# Minibinder variants against the Tol-Pal system-associated acyl-CoA thioesterase

The target was the Tol-Pal system-associated acyl-CoA thioesterase from Pseudomonadota.

Target sequence: MKQFNWPVRVYYEDTDAGGVVFYANYLKFFERARTEMLRSFGFEQDRLIAEQNVLFVVRSVSIDYLKPARFNEQIDVSAKIIENKKASLTFEQSITRQQDLLCNGKIRIACLDAKSMKPKLIPIAILEQLT

Starting binder: GDDDKRWIRLIIEVIATKDDNGNPDGRFKVNLEFFDPSDSDFRKFILDKYFQAVNEAVEEFKAQPGLLVLVVEKIFKYKKKN

This is the structural model for those sequences.
């Protein structure tokens, strides 16, 4: 399966007073990478909601925090699908600084109908691009 | 469920990790899972709240030296309004 990569510069807004990235912000970096992965295949999530009633939400996360990212570092955020099911995708995502692994996680995304919030099959066009 | 009450459960688990010898290594893993994401207002609430909940759980874990596991349950009630 393809691995998608997205560069991020750590800004002051991402960090605490000591210049270390807030733990939840790694989750935001992961989410940006997934968003840009979909965009790179031509899928805009606002249009998926408005036109197809398709919404992706986080269902579960497992993340290992190994080393901190700090202010002004450039990090690389990866996204790779390691499992798909009818109404869910599992991503493996990592953040590296040059070659050094900072954190690694598995994120399960559920596909929902945007109005009912019930499980919905992932559109085949999306699955064909991602797998 | 109870139609008059809507519940959002977020379970956050923070676990000390171990080195190759089975000893705590000062690193940690965070697991989280959402339950009952069945409502559009609920969706917005989940998306807005879990980042803060993760930060709070990790800070609580780190404030307790020697703790091996912390489990945090966040229960969010909202009123059904029609």
């Amino acid at each position: 399966m393809k691995q998608f990569n997205w560069p991020v510069r750590v800004y002051y807004e991402d960090t605490d007073a000591g210049g270390v990235v807030f733990y939840a912000n790694y989750l935001k970096f992961f989410e940006r990478a997934r968003t840009e992965m979909l965009r790179s295949f031509g899928f805009e999530q606002d249009r998926l909601i408005a036109e197809q009633n398709v919404l992706f939400v986080v269902r579960s996360v497992s993340i290992d925090y190994l080393k901190p990212a700090r202010f002004n570092e450039q990090i690389d955020v990866s996204a790779k699908i390691i499992e798909n099911k009818k109404a869910s995708l599992t991503f493996e995502q990592s953040i590296t600084r040059q070659q050094d692994l900072l954190c690694n996680g598995k994120i399960r995304i559920a596909c929902l109908d945007a109005k009912s919030m019930k499980p919905k099959l992932i559109p085949i066009a999306i699955l064909e691009q991602l797998t | 469920g109870d139609d008059d009450k809507r519940w959002i459960r977020l379970i956050i688990e923070v676990i000390a990790t171990k080195d190759d010898n089975g000893n705590p290594d000062g690193r940690f893993k965070v697991n989280l899972e959402f339950f009952d994401p069945s409502d559009s207002d609920f969706r917005k609430f989940i998306l807005d709240k879990y980042f803060q909940a993760v930060n709070e759980a990790v800070e609580e874990f780190k404030a307790q030296p020697g703790l091996l596991v912390l489990v945090v349950e966040k229960i969010f009630k909202y009123k059904k309004k029609n």

All structures and binding outcomes here were predicted by computation, and none was measured in an assay.

## Y50S

Binder Tyr50, in the first helix, lay against target Leu27. Swapping it for serine reduced predicted binding relative to the start. The mutant could not be placed reliably on the target, but serine was probably too small to cover the same hydrophobic surface.

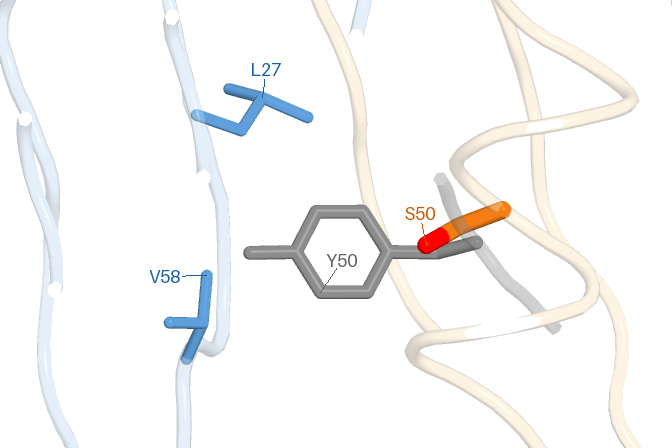
Y50S beside target Leu27 and Val58, with the old side chain gray, the new one orange and target residues blue. Only one of the repeated predictions is pictured each time, with dashes for its possible hydrogen bonds; the discussion ignores those that don't recur across predictions.

## L32K

In the binder's second strand, Leu32 touched target Val61 and paired with it through the backbone. Lysine here was predicted to diminish binding sharply. No dependable pose emerged, though burying a charge among nonpolar side chains was a likely cost.

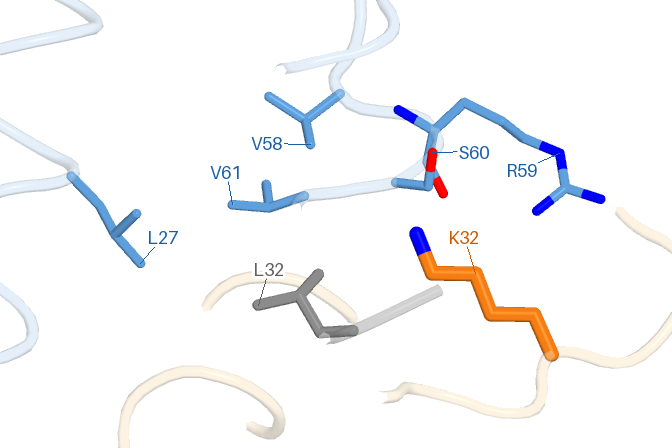
L32K laid onto the earlier design's pose, with target Leu27 and Val58 through Val61.

## F51R

The binder's helical Phe51 rested on target Ala24, Leu27 and Lys28. With arginine in its place, predicted binding was reduced, and the start remained the best design so far. The pose was uncertain; a long, positive side chain may have been unwelcome near target Lys28.

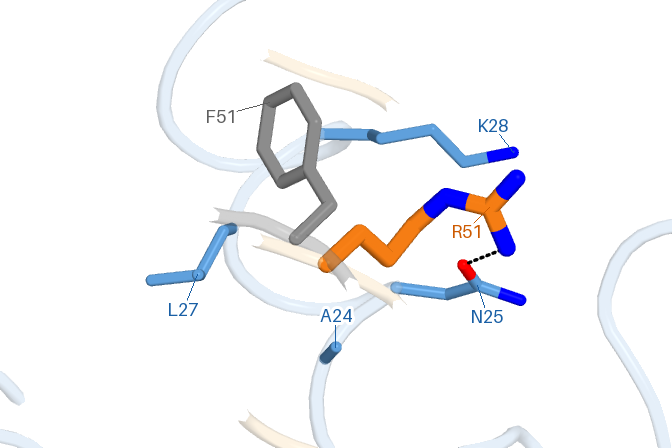
F51R with target Ala24, Asn25, Leu27 and Lys28.

## F34I

Binder Phe34, in the second strand, engaged target Arg59 only through backbone hydrogen bonding. Isoleucine improved predicted binding and was carried forward.

Ile34 kept that pairing and also packed against target Val58 and Arg59. Its branched side chain, well suited to strands, probably fitted closer than the ring had. Elsewhere, binder Phe42 reached target Met117, while losses included the salt bridge from binder Glu33 to target Arg59.

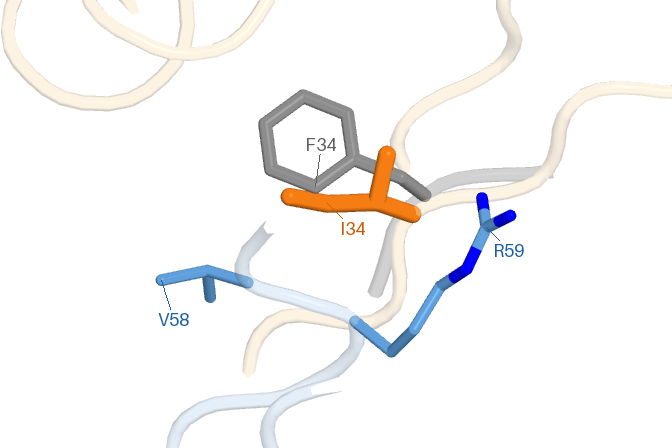
F34I next to target Val58 and Arg59.

## D39Y

Asp39, in a binder loop, formed a salt bridge with target Lys118. The tyrosine mutant left predicted binding essentially unchanged and was not kept. Tyr39 only grazed target Met117. Binder Ser40 gained contact with that methionine, while binder Lys29 lost its salt bridge to target Asp64; these and other shifts may have cancelled out.

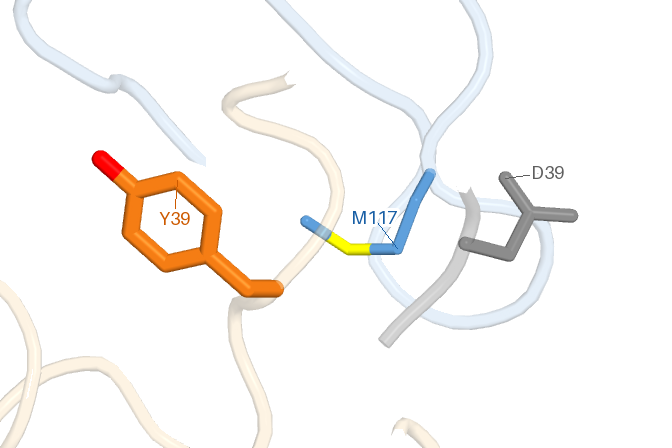
D39Y near target Met117, with the old binder laid onto the new pose.

## N31G

From the second strand, binder Asn31 hydrogen-bonded to target Ser62. Predicted binding was greatly reduced with glycine, and no trustworthy pose was found. Removing the side chain and making the strand more flexible could both have contributed.

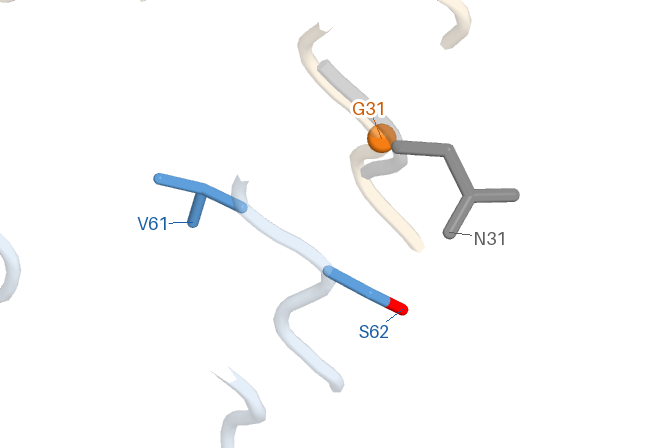
N31G opposite target Val61 and Ser62.

## R27M and Y50L

This mutant changed binder Arg27, a strand residue touching target Leu66, and binder Tyr50, which by then met target Leu27 and Val58. Together the swaps were predicted to diminish binding severely. Losing the aromatic ring may have mattered, but this mutant, which lacked a reliable pose, could not separate the two effects.

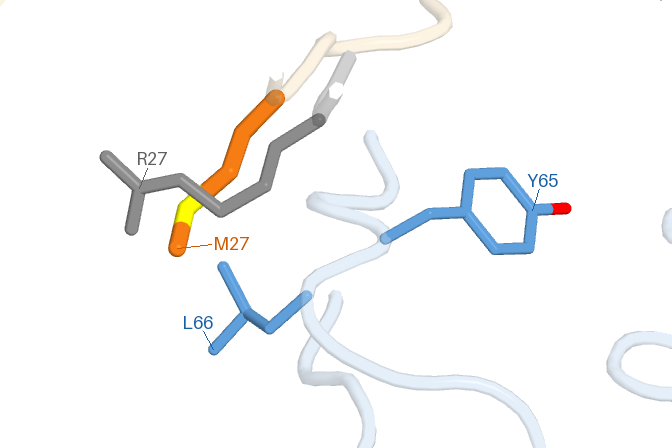
R27M alongside target Tyr65 and Leu66.

## F42L

Phe42, early in the binder's first helix, leaned on target Met117. Leucine reduced predicted binding, leaving the F34I mutant as the best design so far. Leu42 scarcely reached the methionine, suggesting that the broader ring had supplied useful packing. A restored hydrogen bond from binder Lys62 to target Tyr23 apparently did not compensate.

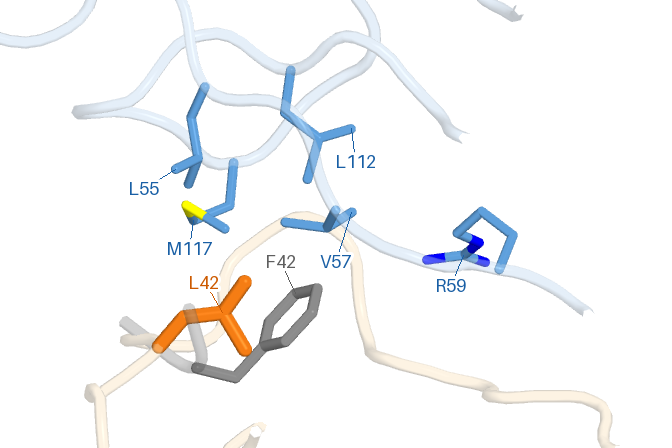
F42L among target Leu55, Val57, Arg59, Leu112 and Met117.

## F28V and S38Y

Binder Phe28, in the second strand, contacted target Tyr23 and Tyr65 and paired with the latter's backbone, whereas binder Ser38, in a loop, had no lasting contact. Swapping both greatly improved predicted binding, and this mutant became the best design so far.

Val28 kept the same partners, and Tyr38 settled against target Val57. The binder shifted: its Arg27 and Arg43 formed salt bridges with target Asp64 and Glu31, respectively, and its Leu47 met target Leu27. Binder Lys29 lost its links to target Ser62 and Asp64. The smaller valine may have allowed reseating while the tyrosine added a hydrophobic anchor, but neither swap was tested alone.

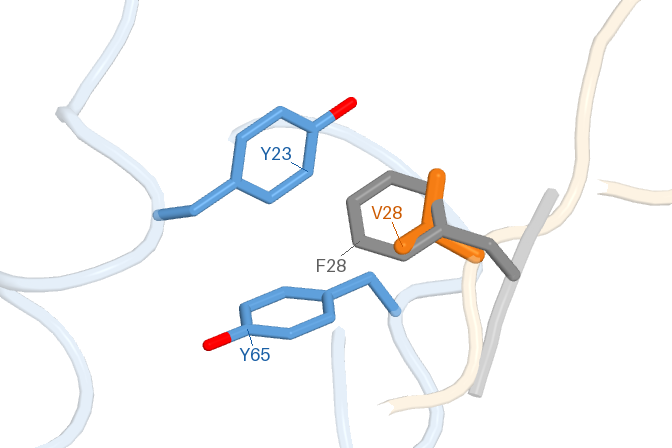
F28V with target Tyr23 and Tyr65.

## V28W and R43S

Binder Val28 sat against target Tyr23 and Tyr65, while the binder's helical Arg43 paired with target Glu31. Predicted binding was much reduced in the double mutant.

Trp28 retained valine's partners, but Ser43 lost the salt bridge and only brushed target Met117. The pose moved, separating binder Tyr38 from target Val57 and binder Leu47 from target Leu27. Added bulk, lost charge or both could have been responsible.

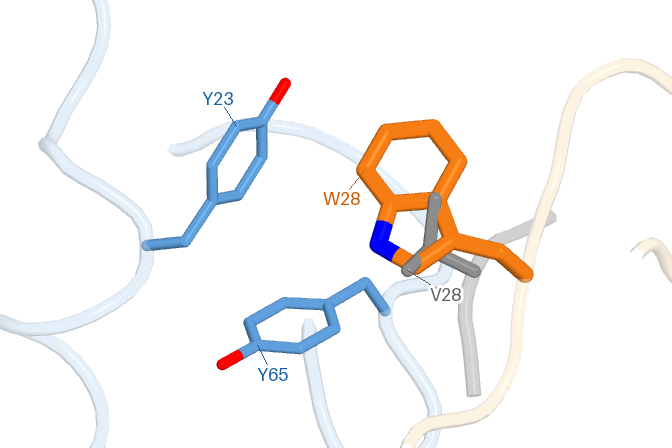
V28W with target Tyr23 and Tyr65.

## F51Q

In the best design so far, the binder's helical Phe51 touched target Phe22. Glutamine was predicted to boost binding and was retained.

Gln51 contacted target Phe22, Tyr23 and Ala24 and hydrogen-bonded to the backbone of the last two. Binder Leu47 also gained target Lys28. A neutral amide probably satisfied this exposed backbone in a way that phenylalanine could not, nor apparently the arginine tried in the starting design.

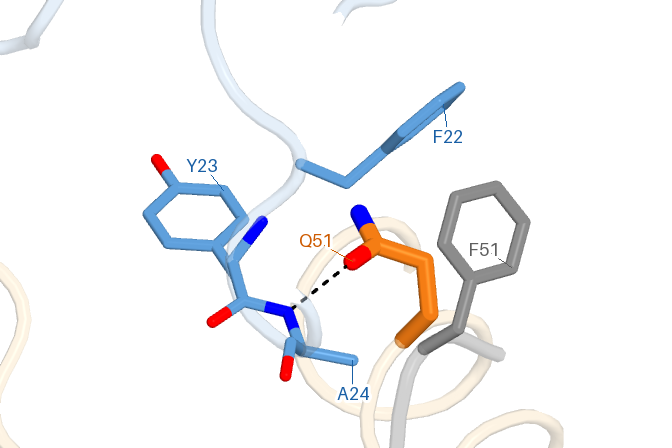
F51Q beside target Phe22, Tyr23 and Ala24.

## V30A

Binder Val30, in the second strand, paired with the backbone of target Ile63 and touched target Tyr65. Predicted binding was about unchanged with alanine, so valine stayed. Ala30 lost the side-chain contact but preserved the backbone pairing, which may have been the more important part.

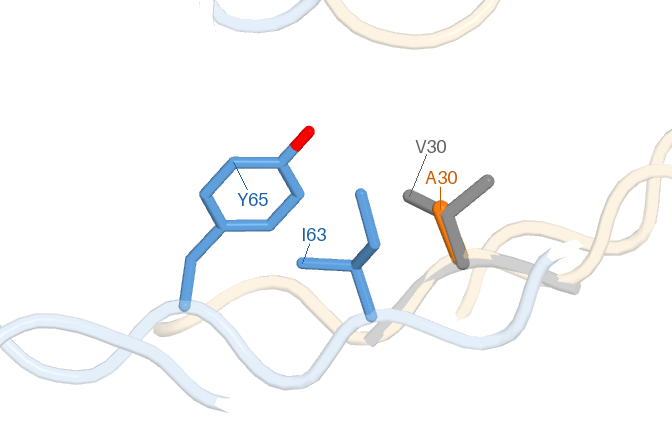
V30A facing target Ile63 and Tyr65.

## E33K

By this stage, the binder's strand residue Glu33 only skimmed target Arg59 and Ser60. Lysine reduced predicted binding by a large margin. Lys33 was equally peripheral, though binder Arg27 lost its salt bridge to target Asp64. Direct contacts explained little; repulsion from target Arg59, which needs no close packing, was a plausible cause.

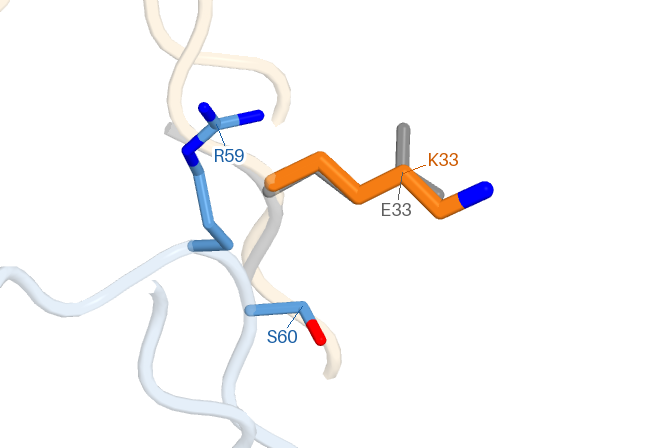
E33K near target Arg59 and Ser60.

## Y50L

From the helix, binder Tyr50 now nestled among target Tyr23, Ala24, Leu27 and Tyr65, hydrogen-bonding to the last. Leucine alone was predicted to diminish binding greatly and gave no credible pose. Taken with the serine mutant, this suggested a need for tyrosine's ring, hydroxyl or both. This swap might also have accounted for the R27M and Y50L result.

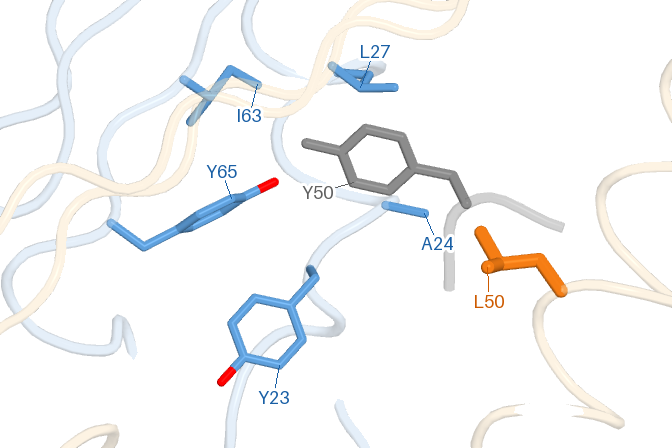
Y50L laid onto the earlier design's pose, with target Tyr23, Ala24, Leu27, Ile63 and Tyr65.

## R27Q

The binder's strand residue Arg27 formed a salt bridge with target Asp64 and lay on target Leu66. Glutamine made little difference to predicted binding and was not adopted. Gln27 kept only the leucine contact, so the salt bridge probably contributed little.

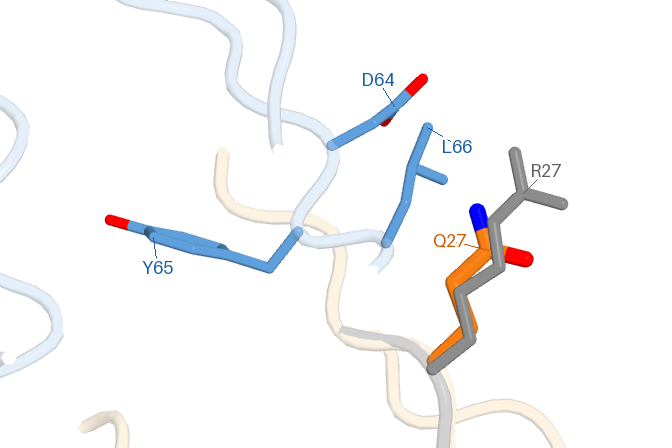
R27Q alongside target Asp64, Tyr65 and Leu66.

## N55W

Binder Asn55, in the first helix, had only a glancing contact with target Tyr23. Tryptophan left predicted binding roughly unchanged, and asparagine remained. The large ring hardly engaged that tyrosine either, suggesting that this position lay at the rim of the interface.

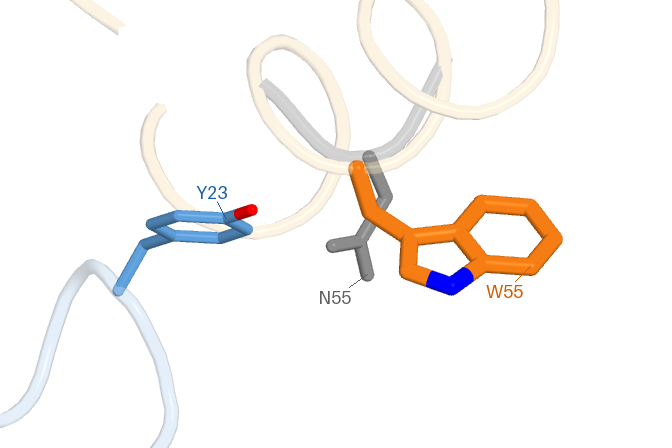
N55W near target Tyr23.

## D36G

Asp36, in a binder loop, made marginal contact with target Arg59. Predicted binding improved with glycine, giving a new best design so far. The backbone of Gly36 hydrogen-bonded to that arginine, perhaps because glycine let the loop adopt a shape that was unfavorable for aspartate.

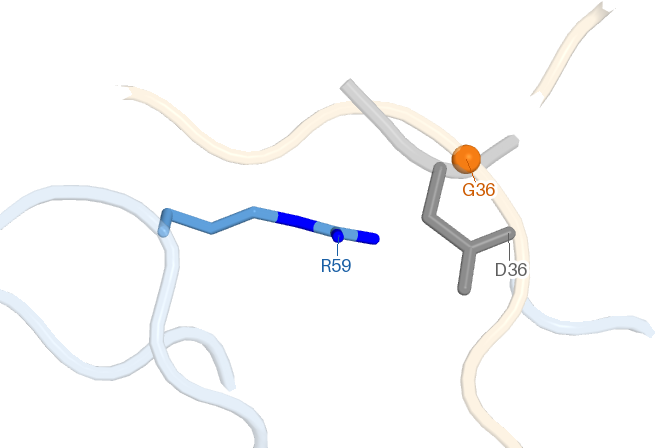
D36G next to target Arg59.

## Q51N

The binder's helical Gln51 touched target Phe22 and Tyr23 and hydrogen-bonded to the backbone of target Tyr23 and Ala24. With asparagine, predicted binding was effectively unchanged, so glutamine was kept. Asn51 preserved the hydrogen bonds while resting on target Phe22 and Ala24, implying that the amide mattered more than side-chain length.

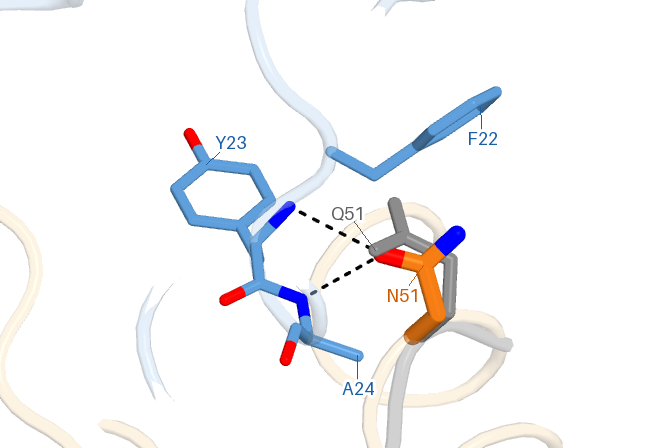
Q51N beside target Phe22, Tyr23 and Ala24.

## The final design

The best design overall carried F28V, F34I, D36G, S38Y and F51Q. Its predicted binding was greatly improved over the start, and its interface was modelled with confidence.

Final binder: GDDDKRWIRLIIEVIATKDDNGNPDGRVKVNLEIFGPYDSDFRKFILDKYQQAVNEAVEEFKAQPGLLVLVVEKIFKYKKKN

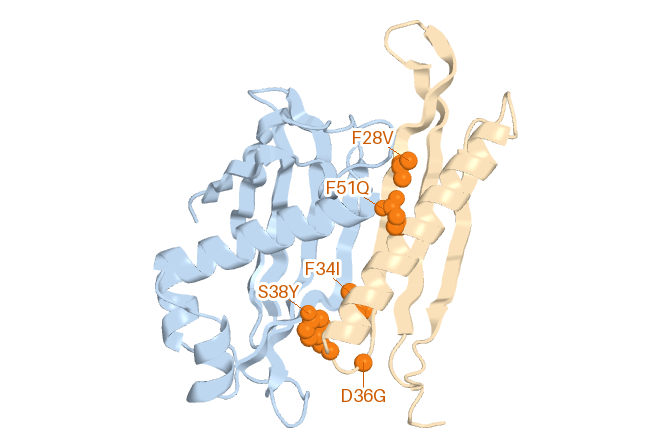
The final complex, with the target pale blue, the binder pale orange and side chains that differ from the start as orange spheres.

## What this target wants from a binder

The predictions favored a binder strand whose positions 28, 30, 32 and 34 paired with the backbone of target Tyr65, Ile63, Val61 and Arg59. Its preferred side chains were hydrophobic Leu32 and Ile34, with polar Asn31 facing target Ser62. In the following loop, glycine suited position 36. Binder Val28 and Tyr38 were favored as a pair, with their separate contributions unresolved.

On the binder's helix, the predictions favored Tyr50 against the patch around target Leu27 and Tyr65, and a neutral amide at 51 for the backbone of target Tyr23 and Ala24. Phenylalanine was preferred to leucine at 42. Binder Arg43 paired with target Glu31, although its value was never isolated. Binder positions 27, 30 and 55 tolerated the single swaps tried.

The predictions argued against a positive charge at binder positions 32, 33 or 51, glycine at 31, serine or leucine at 50, and tryptophan at 28 combined with serine at 43.